Designing a minibinder for a bacterial pleckstrin homology domain

The binder covers an exposed strand of a bacterial pleckstrin homology domain-containing protein, along with the loop that follows it and the face of a nearby helix.

Target sequence: MSDVVYDNKGQLEQIQSGLIEGEQIIAVYDAIGAGTGFIGLTNRRIIVQDKSFVGKRFAITSIPYSKVSSVSVVSNKSWAGQFFSSGTIAITVGTHVYEVEFRGSDKAHTVHNLILSRAS

Starting binder, 72 residues: EKYYNKDYIVKYKGYKYRIRRPRKSKATIPGSDDGDNFKLIKARFIKNFLQLTFIEKDKKGIRIYLVSIKIR

Predicted starting complex, target first:
């Protein structure tokens, strides 16, 4: 039994089915928007579901923490709002950028910090 | 279609970095009174990362960028 943080049980189960020996899931966060389905964090890697493909296709991309070159968070606040309404994390691996948007900014900062702690 | 200002080049204490914005931005308006809407406001080294904070202001609001770049 593990204390895994997740937003959607189906997404958690999808990641569980592909784990390697000794791999433990830390968190699985649902993404908003059309391009990314979820981001998963394990003790070994970052897992990003890319849903931007045509039709029913999607891709699961594994990013070892050692391959991350930068992580950034953008938090948006409208002039009328008192809180940041969304947060987007961007993970740079070589020439590729993986973007995940979350409602509110808290998850983006949490993911950023988890990645930093494991990529250092 | 060309996006010349999507990335910023930042120099800090002898290091030079290309900053990739995490989202598409339409916030900079040519000729706006804000002229320079994207500013570095904080920089520090943390372990093997250079951490940068930018603020971007436009008519719609404020965006805060926290960028952590791995260095060796």
């Amino acid at each position: 039994m593990s204390d895994v943080v997740y937003d959607n049980k189906g997404q958690l189960e999808q990641i569980q089915s592909g784990l390697i020996e000794g791999e433990q899931i830390i968190a699985v966060y649902d993404a908003i928007g059309a391009g990314t389905g979820f981001i998963g964090l394990t003790n070994r890697r970052i897992i990003v579901q890319d849903k931007s493909f045509v039709g029913k296709r999607f891709a699961i991309t594994s990013i070892p923490y050692s391959k991350v070159s930068s992580v950034s968070v953008v938090s948006n606040k409208s002039w009328a709002g008192q809180f940041f309404s969304s947060g987007t994390i961007a993970i740079t691996v070589g020439t590729h950028v993986y973007e995940v948007e979350f409602r509110g900014s808290d998850k983006a900062h949490t993911v950023h910090n988890l990645i930093l702690s494991r990529a250092s | 279609e060309k996006y010349y200002n999507k990335d910023y080049i930042v120099k800090y204490k002898g290091y030079k970095y290309r900053i990739r914005r995490p989202r598409k931005s339409k916030a900079t308006i040519p000729g706006s009174d804000d002229g320079d809407n994207f500013k570095l406001i904080k920089a520090r080294f943390i372990k093997n990362f250079l951490q940068l904070t930018f603020i971007e202001k436009d008519k719609k609001g404020i965006r805060i960028y926290l960028v952590s770049i791995k260095i060796r």

The binder's last strand pairs, backbone to backbone, with the target from S69 to W79, while binder F49 rests on the target's helix at L116 and A119. All structures and effects on binding are computed estimates, untested by experiment. Each mutant alters the binder and is compared with the working design, the highest ranked so far.

1. What happens when P22E and N48D put acids in two loops? The mutant ranks better and becomes the working design. E22 gives up the proline's packing on target V74 and A90, while D48 lies against target S120 as the asparagine did. The contacts do not explain the gain.

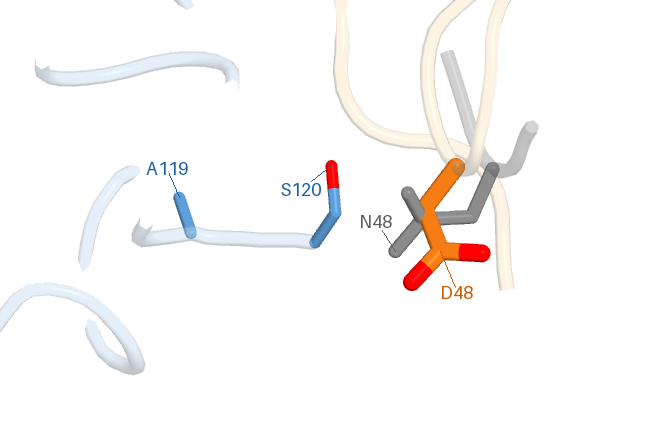
N48D beside target A119 and S120, with the old side chain gray, the new one orange and target residues blue. Each close-up shows one of several predicted models, with close polar atoms joined by dashes; only those that persist from model to model count as bonds in the text.

2. How does the pairing strand take R63H, L66N and K70H? Predicted affinity is far lower, and the mutations are dropped. Previously R63 lay on target V74 and N76, L66 on target H112, and K70 hydrogen-bonded to the target's A119 backbone. No reliable complex emerges now. Polar asparagine may be a poor substitute for leucine against the helix, but any of the three could be responsible.

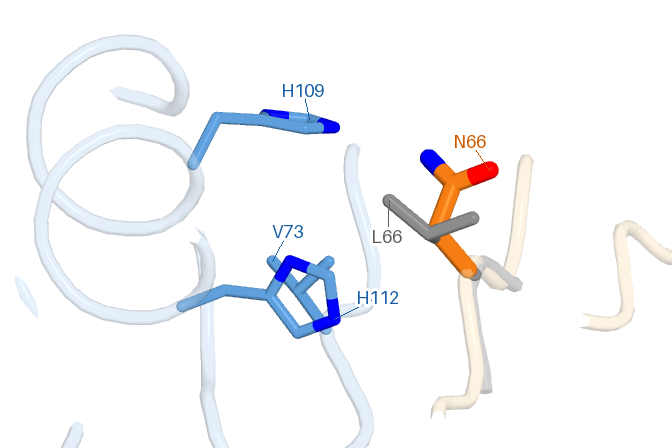
L66N with target V73, H109 and H112.

3. What do F49Y and K60M do? They are predicted to impair binding severely and are discarded. F49 sat on target L116 and A119, and K60 grazed target S78 and W79. Tyrosine's hydroxyl could be awkward on that nonpolar patch, though the mutant's placement is too uncertain to tell.

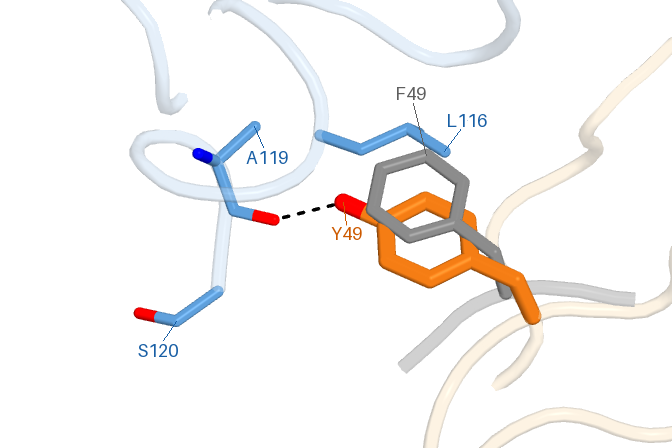
F49Y with target L116, A119 and S120.

4. How do Y12G and K59R fare? The mutant ranks worse and is set aside. R59 keeps the backbone hydrogen bond to target W79, and G12 loses only a faint touch on target S72. Replacing a strand's tyrosine with flexible glycine may weaken the binder's own sheet.

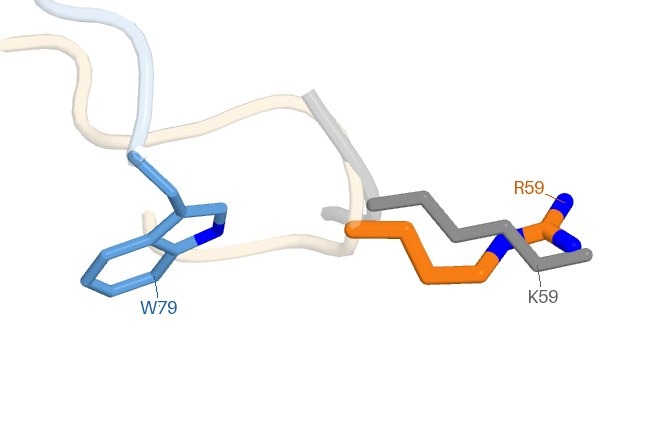
K59R next to target W79.

5. What comes of N5G, R63K and K70R? Together they are predicted to be advantageous, and all three are kept. Position 5 has no lasting target contact, and K63 covers target V74 and N76 as arginine did. R70 retains the lysine's contacts and adds hydrogen bonds to the backbone of target Y65 and V68. Arginine's branched tip can donate to several carbonyls at once, a plausible source of the gain.

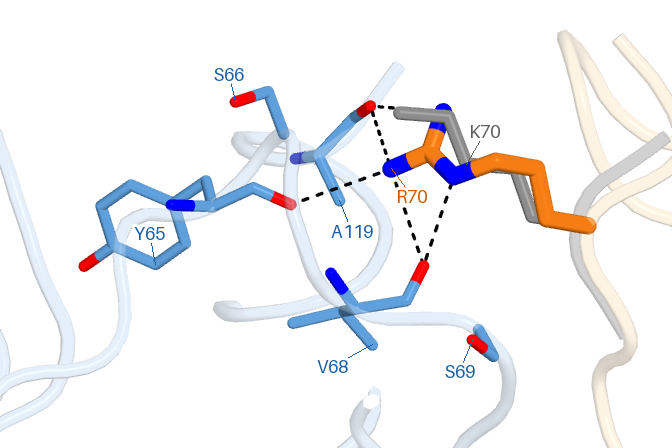
K70R among target Y65, S66, V68, S69 and A119.

6. What if R70K restores the lysine, alongside D7E? Predicted affinity is lower, so the working design stands. The bonds to target Y65 and V68 disappear, although binder S68 gains packing on target H112. Since neither acid at position 7 holds a target contact, this strengthens the case for arginine without proving it.

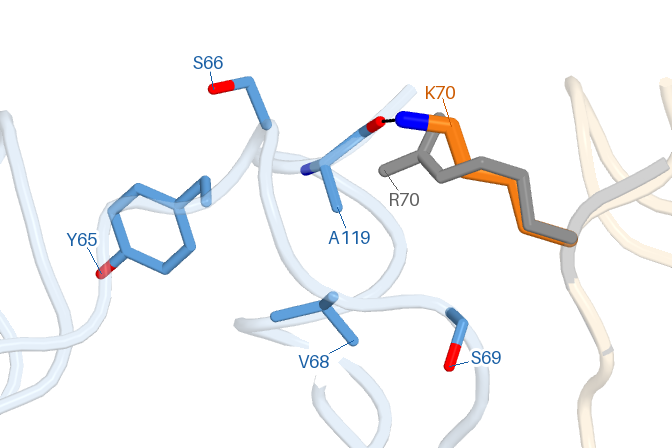
R70K among target Y65, S66, V68, S69 and A119.

7. What is the effect of I62E and V67D? The pair is predicted to be severely damaging and is rejected. I62 packed on target W79 and V67 on target S72, but the mutant has no dependable bound position. Both original residues are branched, nonpolar and well suited to strands, so acids may undermine both packing and strand pairing.

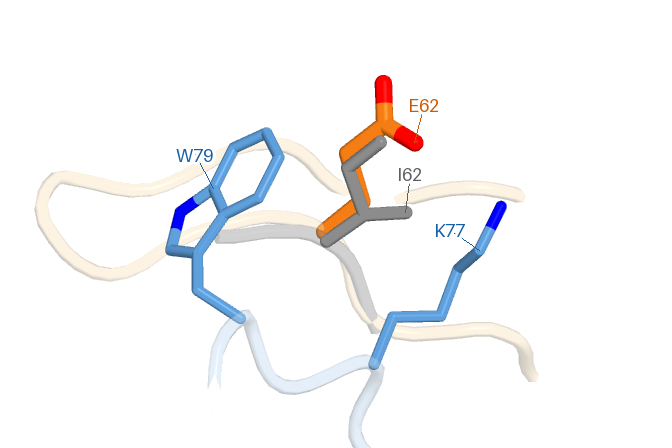
I62E with target K77 and W79.

8. Where do Y12F and L66F leave the design? It ranks far worse, and neither is retained. F12 loses the light contact with target S72. F66 still pairs with the backbone of target V73, but packs on target H109 instead of H112, while binder S68 picks up target L116. The ring may be too bulky for the leucine's place beside the helix.

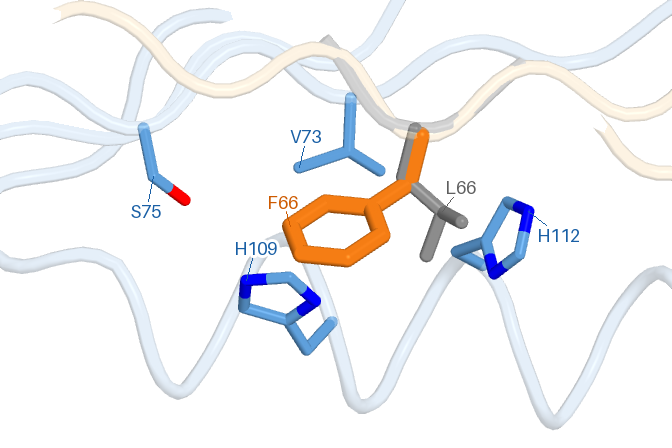
L66F with target V73, S75, H109 and H112.

9. How does the binder respond to K63I and S68M? Predicted affinity falls sharply, and both are abandoned. K63 lay across target V74 and N76, while binder S68 paired with target V71 and hydrogen-bonded to target H112. The mutant cannot be placed with confidence. Methionine lacks serine's hydroxyl and may crowd the helix, though isoleucine could share the blame.

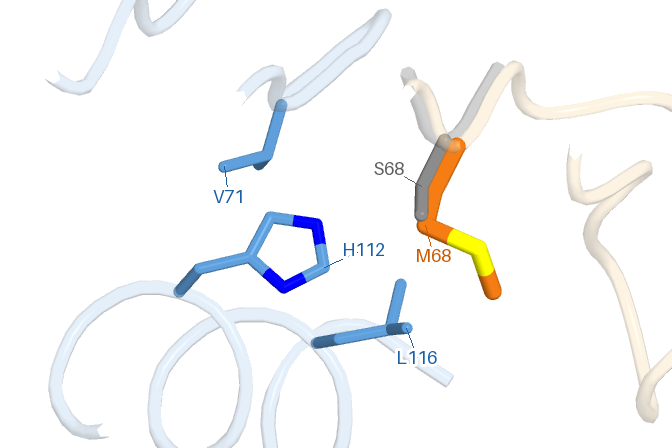
S68M with target V71, H112 and L116.

10. What follows from P30L and Q51T? They are predicted to improve binding and join the working design. Position 30 makes no stable target contact. Q51 brushed target H112 and L116, T51 brushes only the latter, and binder S68 now packs on both. The shorter threonine may let the helix settle closer, or removing a strand proline may help the fold.

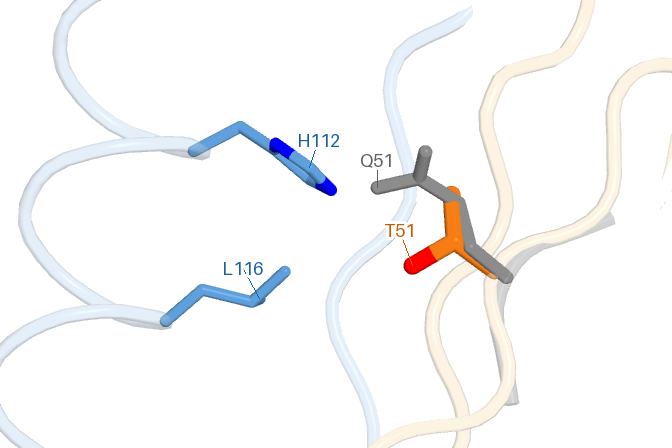
Q51T near target H112 and L116.

11. What about K47G with I71V? This mutant ranks better and is carried forward. K47 packed on target S120, which glycine only skims, and binder position 71 has no persistent contact either way. The contacts offer no explanation, although glycine might ease the loop's turn.

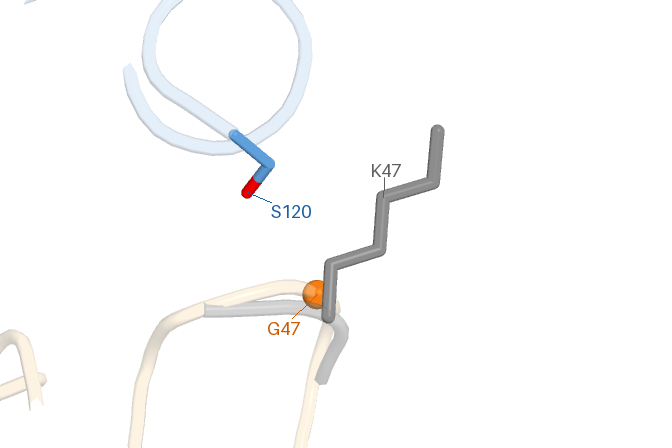
K47G beside target S120.

12. How does F49Y behave when paired with K59D? The combination is predicted to be highly damaging and is dropped. Y49 still packs on target L116 and A119 and adds a hydrogen bond to the target's V68 backbone, but binder D48 loses its hold on target S120. D59 keeps the backbone bond to target W79. Both F49Y mutants fare badly, suggesting that the hydroxyl costs more than it earns, though neither isolates it.

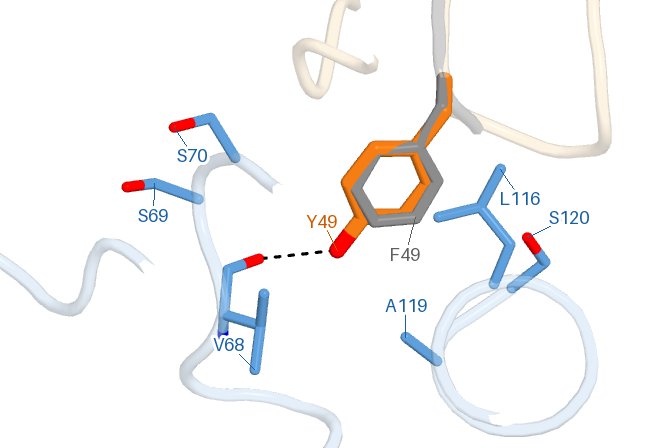
F49Y with target V68, S69, S70, L116, A119 and S120.

13. What do I62W and K63L bring? Predicted affinity is much lower, so the working design is unchanged. W62 still pairs with target K77 but no longer packs on target W79, and binder residues 58 to 60 lose their backbone bonds to W79. L63 keeps target N76 but loses target V74. The large indole may push the loops apart.

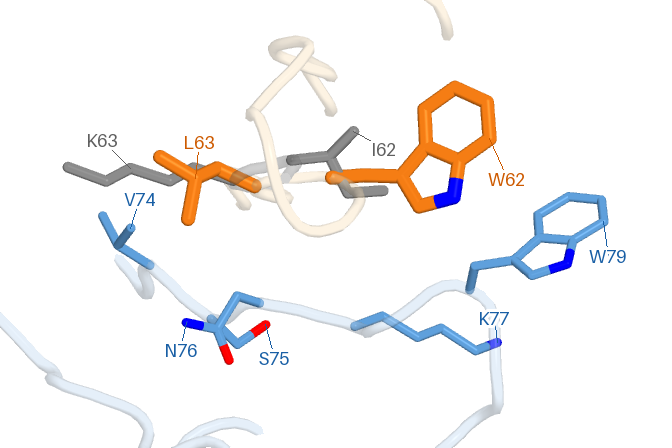
I62W and K63L with target V74, S75, N76, K77 and W79.

14. And K63L together with K59Q? The mutant ranks worse and is not adopted. Q59 loses the backbone bond to target W79, binder I64 comes off target F84, and L63 again reaches target N76 without V74. The repeated loss suggests that spanning both takes a long, flexible side chain such as lysine or arginine.

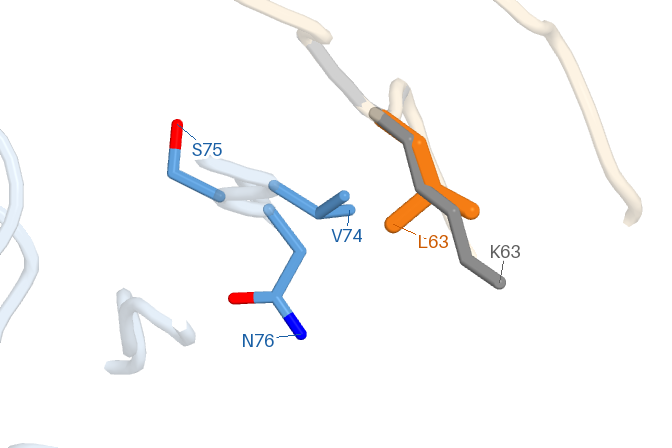
K63L with target V74, S75 and N76.

15. What results from G47Q, G61D and I69T? They are predicted to impair binding and are left out. Q47 gains packing and a hydrogen bond at target S120, while positions 61 and 69 keep their light contacts. However, binder D58 and I62 lose contact with target W79. Replacing glycine at 61 may distort the neighboring loop, outweighing the new bond.

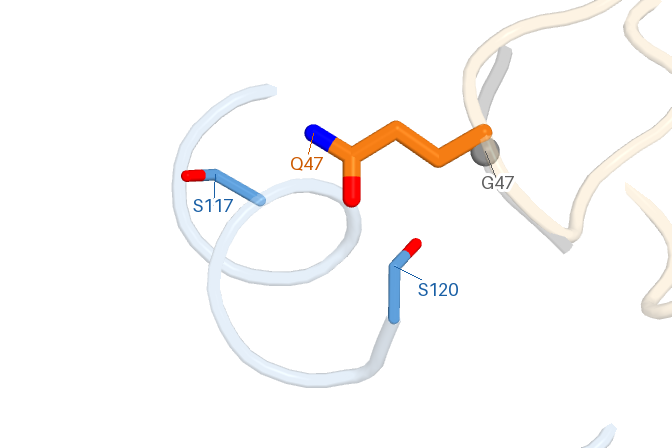
G47Q with target S117 and S120.

16. How do K60P and I64R turn out? The mutant ranks far worse and is discarded. P60 loses the backbone pairing with target W79, possibly because proline has no amide hydrogen to donate. Binder D58 and K59 also release W79, and binder I62 unpairs from target K77. R64 stays paired with target S75 but loses isoleucine's nonpolar packing on target F84.

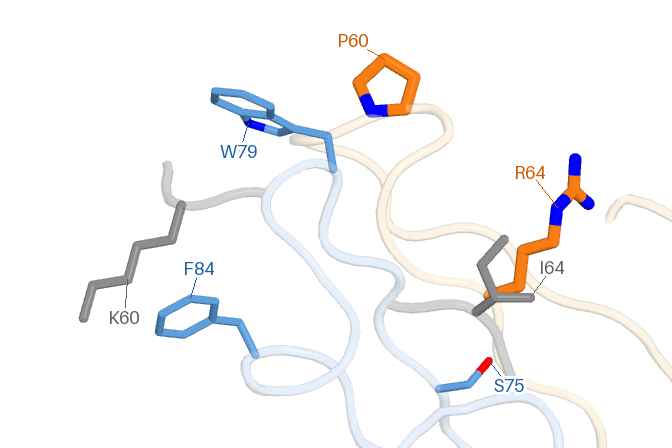
I64R and K60P with target S75, W79 and F84.

The best design overall comes from mutant 11. It carries N5G, P22E, P30L, K47G, N48D, Q51T, R63K, K70R and I71V, ranks far better than the start and has a confidently predicted interface.

Final sequence: EKYYGKDYIVKYKGYKYRIRRERKSKATILGSDDGDNFKLIKARFIGDFLTLTFIEKDKKGIKIYLVSIRVR

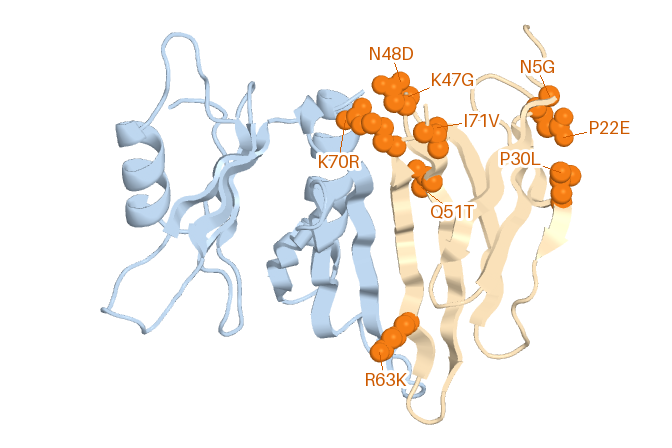
The final complex, with the target pale blue, the binder pale orange and side chains that differ from the start as orange spheres.

What does this target want from a binder? The predictions favor a strand paired along target S69 to K77, preceded by a loop whose backbone bonds to target W79. They favor moderately sized nonpolar side chains on that strand: I62 against target W79, I64 against target F84, L66 against target H112 and V67 against target S72. Position 63 appears to suit a long side chain spanning target V74 and N76. At the target's helix, they favor phenylalanine at binder position 49, a small serine at 68, and arginine at 70 to reach several backbone carbonyls.

Because mutations came in groups, individual blame remains an inference. Still, the predictions disfavor charges at the nonpolar strand positions, aromatic rings at 62 or 66, tyrosine at 49 and proline at 60. An extra hydrogen bond is not expected to help if it comes at the cost of existing contacts.